Reshaping a minibinder against an HMA domain

The site on this HMA domain-containing protein from Actinomycetaceae posed a mixed chemical problem. A helix bearing both nonpolar and acidic side chains lay beside a strand with accessible backbone groups, so a binder had to cover greasy surface while supplying partners for the polar atoms it shielded from water.

Target sequence: MANIDLDVKGMTCGHCVMSVTEELSEIGTVESVNVDLSGNADVASKVHVSTTGDVSDDELRDAIVEAGFELAGINR

Starting minibinder, 90 residues: SSKEEQKESFMKTLEEMMKDLEGIEKMSPEEQVKKLDEVHEKYVGQLNPEQKDLAAGMFEIMKRLSRKGKLKQKIVETIFNNAIKYVRNQ

The two are predicted to dock like this:
């Protein structure tokens, strides 16, 4: 089990949180997603991802981009 | 009632919905979808239009994940806890 923190720009609303949660949850090794919204589209929000197995940086970035947002940082 | 009372009431409703969905990961995807619809219908009459919109989005996401075999108990908890945090911080 691993914890990955993502810095995500562009998230301003509750539907944004749901979109990010859905896309990350489609990754088979993602167990949970906890989002701390910054409240400002120009300031990254923190997305805390718990995993049961490997997840690549590309998989994480693709999920965030598919949700409509920008991945500004990955902290493993 | 005040804006704060409406937030408290909605947060309580979200917690009740989450509790009603305990054990959902033990169900088949088809049973999960039926359970999600049952819980959504149970509470929708208590919600104002903005709350109905947020709840509808949450349940649609959970049903999409269920159909893909991806709806786990911790994902349900994630969706509800994120919604509760969002409502609290409005």
């Amino acid at each position: 089990m691993a914890n990955i923190d993502l810095d995500v720009k562009g998230m301003t609303c509750g539907h944004c949180v749901m979109s990010v949660t859905e896309e990350l949850s489609e990754i088979g090794t993602v167990e949970s997603v906890n989002v701390d919204l910054s409240g400002n589209a120009d300031v990254a929000s923190k997305v805390h991802v718990s995993t049961t197995g490997d997840v690549s940086d590309d998989e994480l970035r693709d999920a965030i981009v598919e949700a409509g947002f920008e991945l500004a940082g990955i902290n493993r | 009632s005040s804006k704060e009372e409406q937030k408290e009431s909605f947060m309580k409703t979200l917690e009740e919905m989450m509790k009603d969905l305990e054990g959902i990961e033990k169900m088949s995807p088809e049973e999960q979808v039926k359970k999600l619809d049952e819980v959504h219908e149970k509470y929708v009459g208590q919600l104002n239009p903005e709350q109905k919109d947020l709840a509808a989005g949450m349940f649609e996401i959970m049903k999409r994940l269920s159909r893909k075999g991806k709806l786990k108990q911790k994902i349900v908890e994630t969706i509800f806890n994120n919604a509760i945090k969002y409502v609290r911080n409005q």

All structures and effects described here were computed, and none was measured.

In the starting model, binder helix 3 lay along the target helix from His15 to Glu26, while binder helix 4 followed the target strand from Glu31 to Asp36. This design was the first lead, and each mutant carried one swap in the binder that led at the time.

For Y86W, the predicted affinity was essentially unaltered. Tryptophan in helix 4 covered target Cys13, Gly14 and Leu37, just as tyrosine had, while binder Asn82 lost its hydrogen bond to the backbone of target Val33. The larger ring found no new partner, and the swap was dropped.

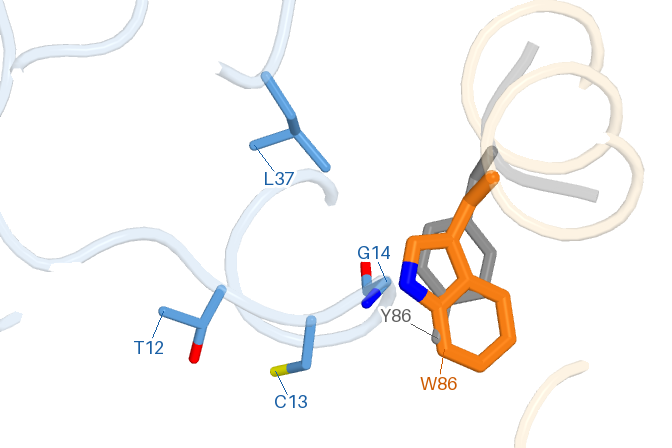
Y86W beside target Cys13, Gly14 and Leu37, with the old side chain in gray, the new one in orange and target residues in blue. In every panel, a dashed line is a polar contact in that particular model; the text goes by what most predictions agree on, which may be fewer bonds.

The binder bearing R64Y was predicted to engage the target far less tightly than the current lead. Arg64, in binder helix 3, had formed a salt bridge with target Glu22. With tyrosine there, the binder could not be placed reliably, which suggested that the charge pair helped anchor it. Arginine stayed.

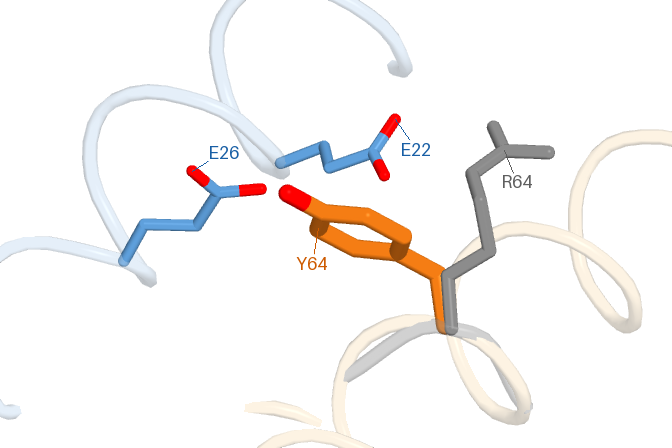
R64Y laid onto the earlier design's pose, near target Glu22 and Glu26.

Versus the current lead, the R64H mutant was modelled as much the weaker binder. It too lacked a dependable bound arrangement. Histidine is shorter than arginine and mostly uncharged at neutral pH, so it probably could not replace the bridge to target Glu22. It was discarded.

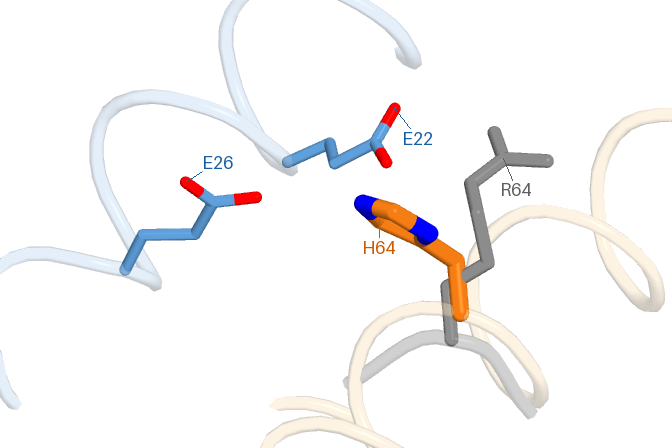
R64H with target Glu22 and Glu26.

After K85F, the binder was expected to hold the target more loosely than the current lead did. Lys85, in binder helix 4, had hydrogen-bonded to target Asn34 and the Val35 backbone and paired with the charge of Asp36. Phenylalanine, whose ring can supply none of these bonds, only grazed Val35, and binder Asn82 also lost its bond to that residue's backbone. Lysine was retained.

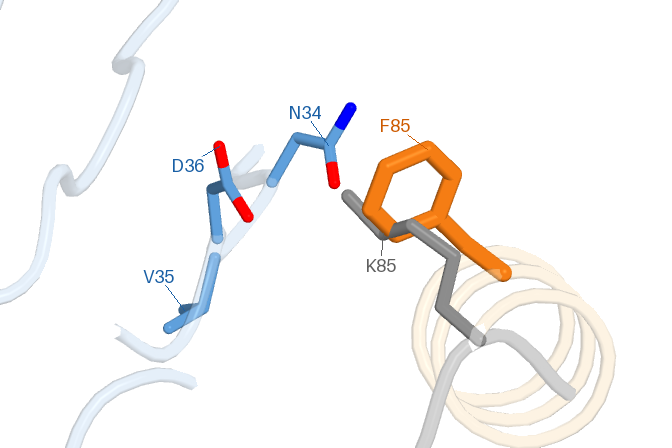
K85F with target Asn34, Val35 and Asp36.

K70Y was examined next, and predicted binding was about the same. Lys70, in the loop between binder helices 3 and 4, had only brushed target Ser25, Glu26 and Gly28. Tyrosine settled against Glu26, but binder Lys68 lost its own packing there. One contact may simply have replaced another, and the lead stood.

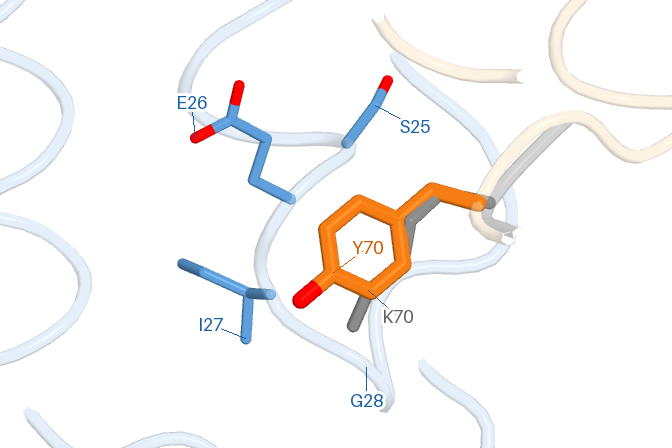
K70Y near target Ser25, Glu26, Ile27 and Gly28.

Weaker binding was computed for K70Q. Unlike the loosely engaged lysine, glutamine rested against target Glu26 and hydrogen-bonded to its backbone. These added contacts did not explain the decline, and the swap was set aside.

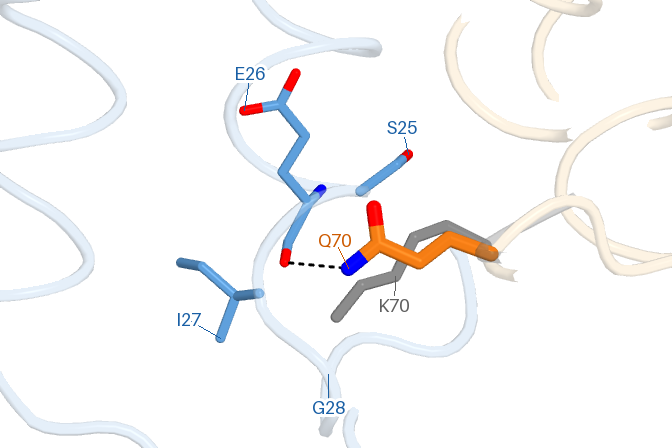
K70Q near target Ser25, Glu26, Ile27 and Gly28.

For Y86T, the predicted affinity improved. Threonine gave up the ring's packing against target Cys13, Gly14 and Leu37, keeping only a glancing touch on Gly14. Elsewhere, binder Lys70 met target Gly28, binder Lys72 met target Glu31, and binder Lys74 moved its packing from Glu31 to target Ser32. Binder Asp53 and Leu54 lost their respective contacts with target His15 and Met18. The smaller residue may have let the binder settle differently, though no single contact accounted for the gain. This mutant became the current lead.

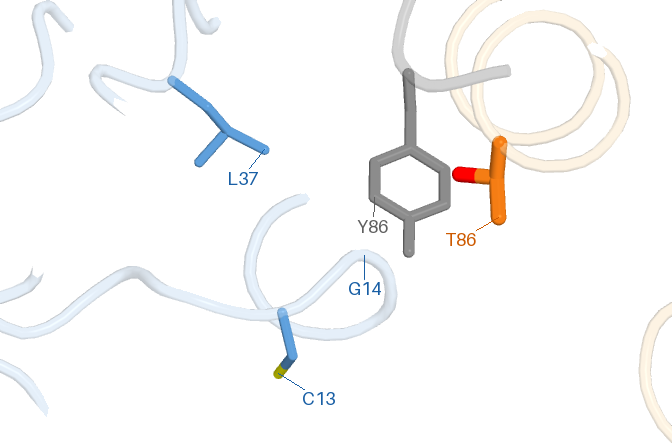
Y86T with target Cys13, Gly14 and Leu37.

The binder bearing L65P was predicted to engage the target far less tightly than the current lead. Binder Leu65 had lain against target Glu22 and Ser25, and the mutant gave no trustworthy model of the complex. Proline lacks the backbone NH needed for helical hydrogen bonding, so it probably distorted helix 3 as well as removing leucine's packing. Leucine stayed.

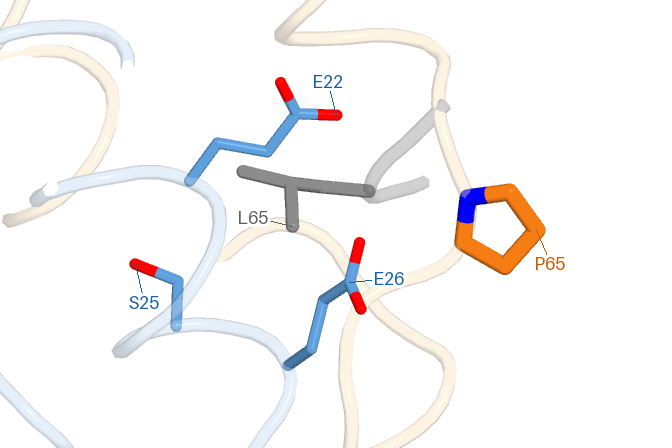
L65P laid onto the earlier design's pose, near target Glu22, Ser25 and Glu26.

Versus the current lead, the G57F mutant was modelled as a roughly equal binder. Gly57, in binder helix 3, had made no consistent contact, whereas phenylalanine reached target His15 and Met18. Binder Lys74 regained packing on target Glu31, and binder Lys85 gained a hydrogen bond to the target Val35 backbone. However, binder Lys70, Lys72 and Ile75 lost packing on target Gly28, Glu31 and Thr21, respectively. Gains and losses seemed to cancel, and the lead was unchanged.

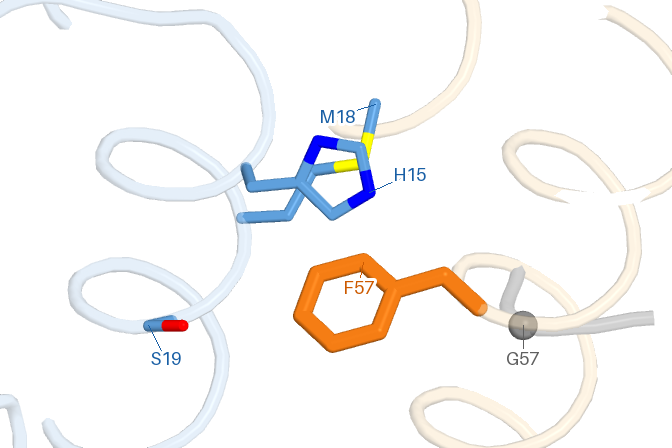
G57F with target His15, Met18 and Ser19.

After R64Q, the binder was expected to hold the target far more loosely than the current lead did. Its position on the target became uncertain. Glutamine can donate hydrogen bonds but carries no charge, so polarity alone appeared insufficient opposite target Glu22. The swap was dropped.

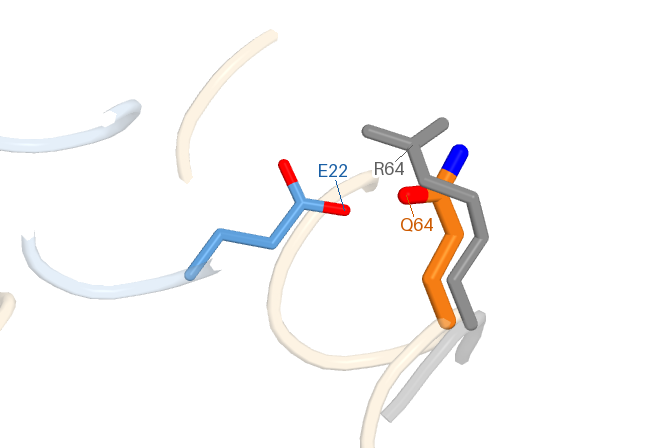
R64Q with target Glu22.

T78S was examined next, and predicted binding was greatly enhanced. In the current lead, Thr78 of helix 4 had pressed against target Thr21 and hydrogen-bonded to the backbone of target Val33. Serine kept that bond and packed against Val33 instead. Binder Asp53, Leu54 and Lys74 recovered their respective contacts with target His15, Met18 and Glu31, while the lysine contacts acquired with Y86T disappeared. Removing a methyl group while keeping the hydroxyl plausibly let the helix fit the strand better. T78S+Y86T became the current lead.

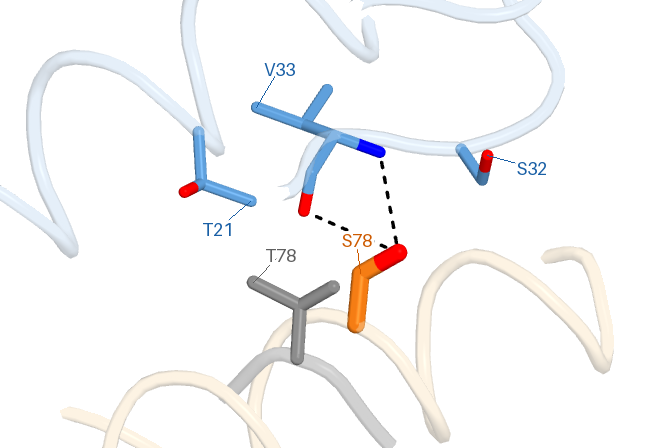
T78S with target Thr21, Ser32 and Val33.

Essentially unaltered binding was computed for A56S. Although the position lay in binder helix 3, neither alanine nor serine made lasting contact with the target. The new hydroxyl apparently had no partner across the interface, and it was not kept.

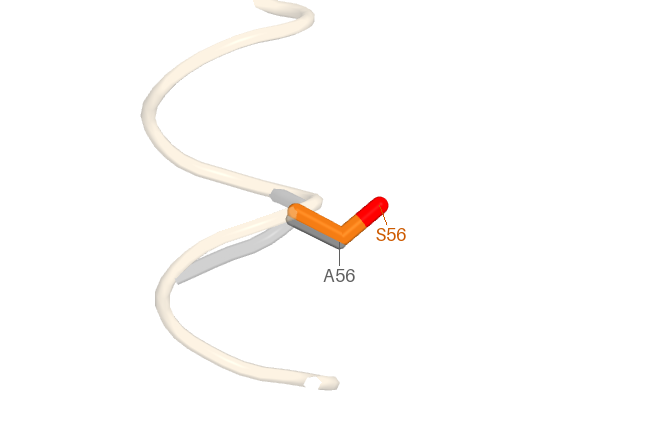
A56S, with no target residue close enough to be drawn.

For G57F, now made on T78S+Y86T, the predicted affinity improved. Glycine had only skimmed target Met18, while phenylalanine covered both His15 and Met18, whose ring and thioether are good partners for an aromatic group. Binder Leu54 shifted from Met18 to His15, binder Asn82 gained a hydrogen bond to target Thr21, and binder Ile75 lost contact with target Glu31. The same swap had been neutral with threonine at binder position 78, so its value seemed to depend on the fit that serine allowed. G57F+T78S+Y86T became the current lead.

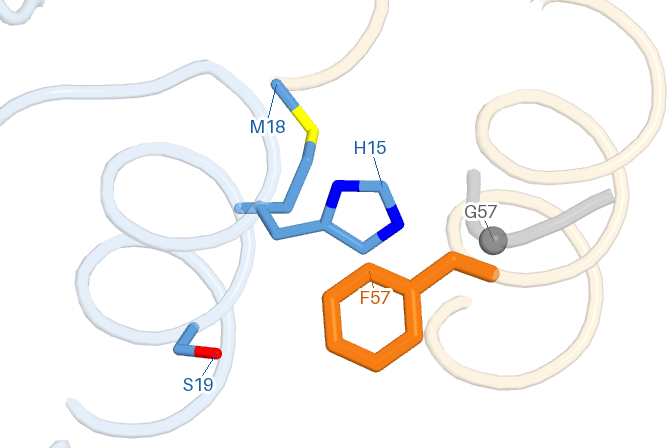
G57F alongside target His15, Met18 and Ser19.

The binder bearing F57Y was predicted to engage the target about as tightly as the current lead. Tyrosine preserved the ring contacts with target His15 and Met18 and added a hydrogen bond to target Ser19. That bond may only have repaid the cost of taking the hydroxyl out of water. Phenylalanine stayed.

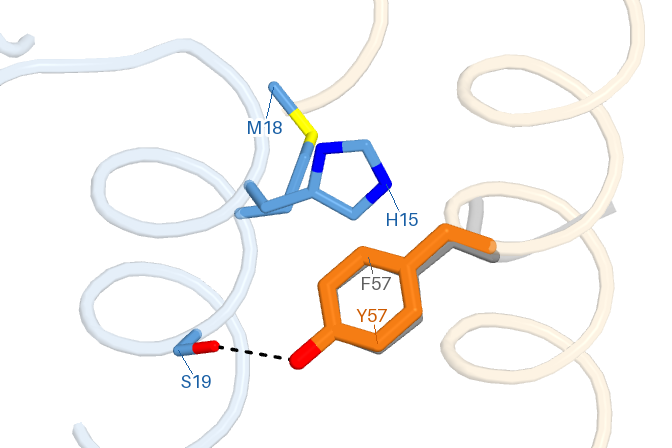
F57Y with target His15, Met18 and Ser19.

Versus the current lead, the R64I mutant was modelled as the weaker binder. The salt bridge to target Glu22 gave way to faint contact with Glu22 and Glu26, acidic residues poorly served by a short hydrocarbon side chain. As with the other replacements here, loss of a long, positive side chain was the likely cause, and arginine was retained.

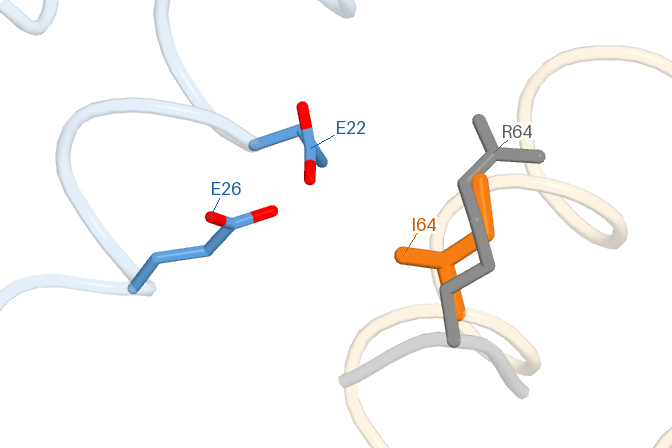
R64I with target Glu22 and Glu26.

After D20E, the binder was expected to hold the target about as tightly as the current lead did. Neither acid at this position in binder helix 1 engaged the target consistently, so the extra methylene had little evident bearing on the interface. The lead stood.

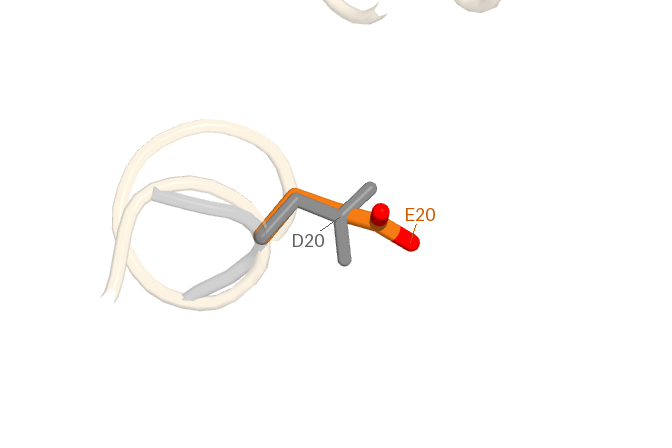
D20E, with no target residue near enough to be shown.

M58E was examined next, and predicted binding was diminished. Glutamate in binder helix 3 still lay against target Met18, as methionine had, but setting a carboxylate on a nonpolar side chain probably carried a desolvation cost. Binder Leu54 also slipped from target His15 back to Met18, and binder Asn82 lost its bond to target Thr21. Methionine was kept.

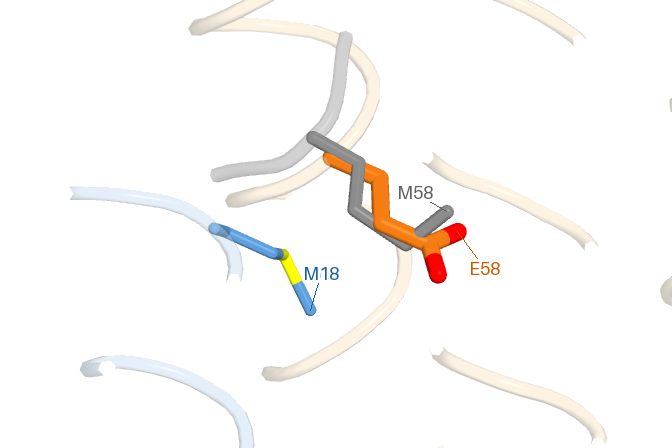
M58E with target Met18.

Much weaker binding was computed for S78W. Tryptophan spread over target Thr21, Ser25 and Val30 through Val33, exchanging serine's hydrogen bond to the Val33 backbone for one to the Glu31 backbone. Binder Lys70 gained a salt bridge with target Glu26, but both it and binder Lys68 lost their packing there, and binder Leu65 left target Ser25. Despite its broad contact, the bulky ring probably wedged neighbouring parts of the interface apart. It was discarded.

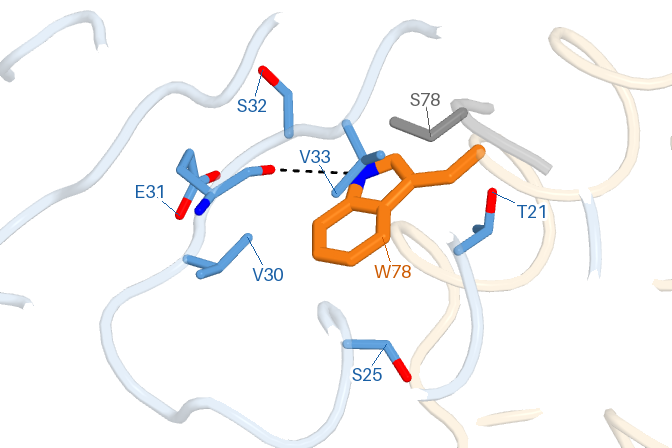
S78W with target Thr21, Ser25 and Val30 through Val33.

The best design overall was G57F+T78S+Y86T. It had a confidently modelled interface and was predicted to bind far better than the starting minibinder.

Final sequence: SSKEEQKESFMKTLEEMMKDLEGIEKMSPEEQVKKLDEVHEKYVGQLNPEQKDLAAFMFEIMKRLSRKGKLKQKIVESIFNNAIKTVRNQ

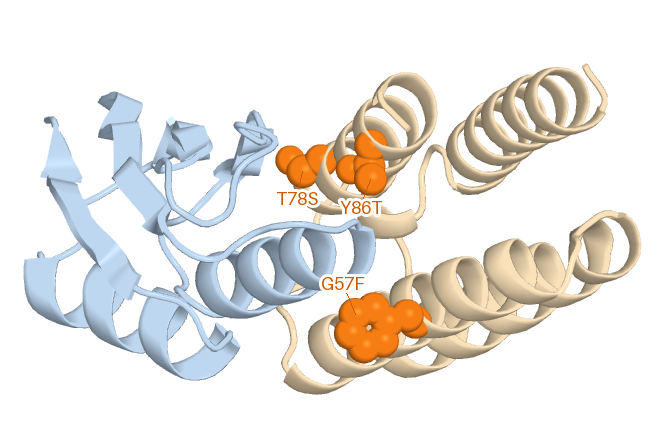
The final complex, with the target in pale blue, the binder in pale orange and the side chains of G57F+T78S+Y86T as orange spheres.

Along the target helix, the predictions favored nonpolar cover followed by positive charge. Binder Leu54, Phe57, Met58 and Ile61 covered the patch around target His15 and Met18. Tyrosine served about as well as phenylalanine at position 57, although phenylalanine helped only once Ser78 was in the binder. Farther along, binder Arg64 paired with target Glu22 and outperformed every replacement tried, while binder Leu65 packed against target Glu22 and Ser25.

Along the target strand, the predictions favored polar side chains able to bond to its backbone: a small Ser78 opposite target Val33, and a positive Lys85 opposite target Asn34, Val35 and Asp36. Binder Lys72 and Asn82 also bonded to target backbone, and binder Lys68 and Lys74 paired with target Glu26 and Glu31, though these positions were never varied. At binder position 86, threonine was preferred to a large ring.

The predictions argued against losing the positive charge at binder positions 64 or 85, and against proline at 65, glutamate at 58, glutamine at 70 or bulk at 78. Added contacts alone were a poor guide, since two of the swaps carried forward made a side chain smaller.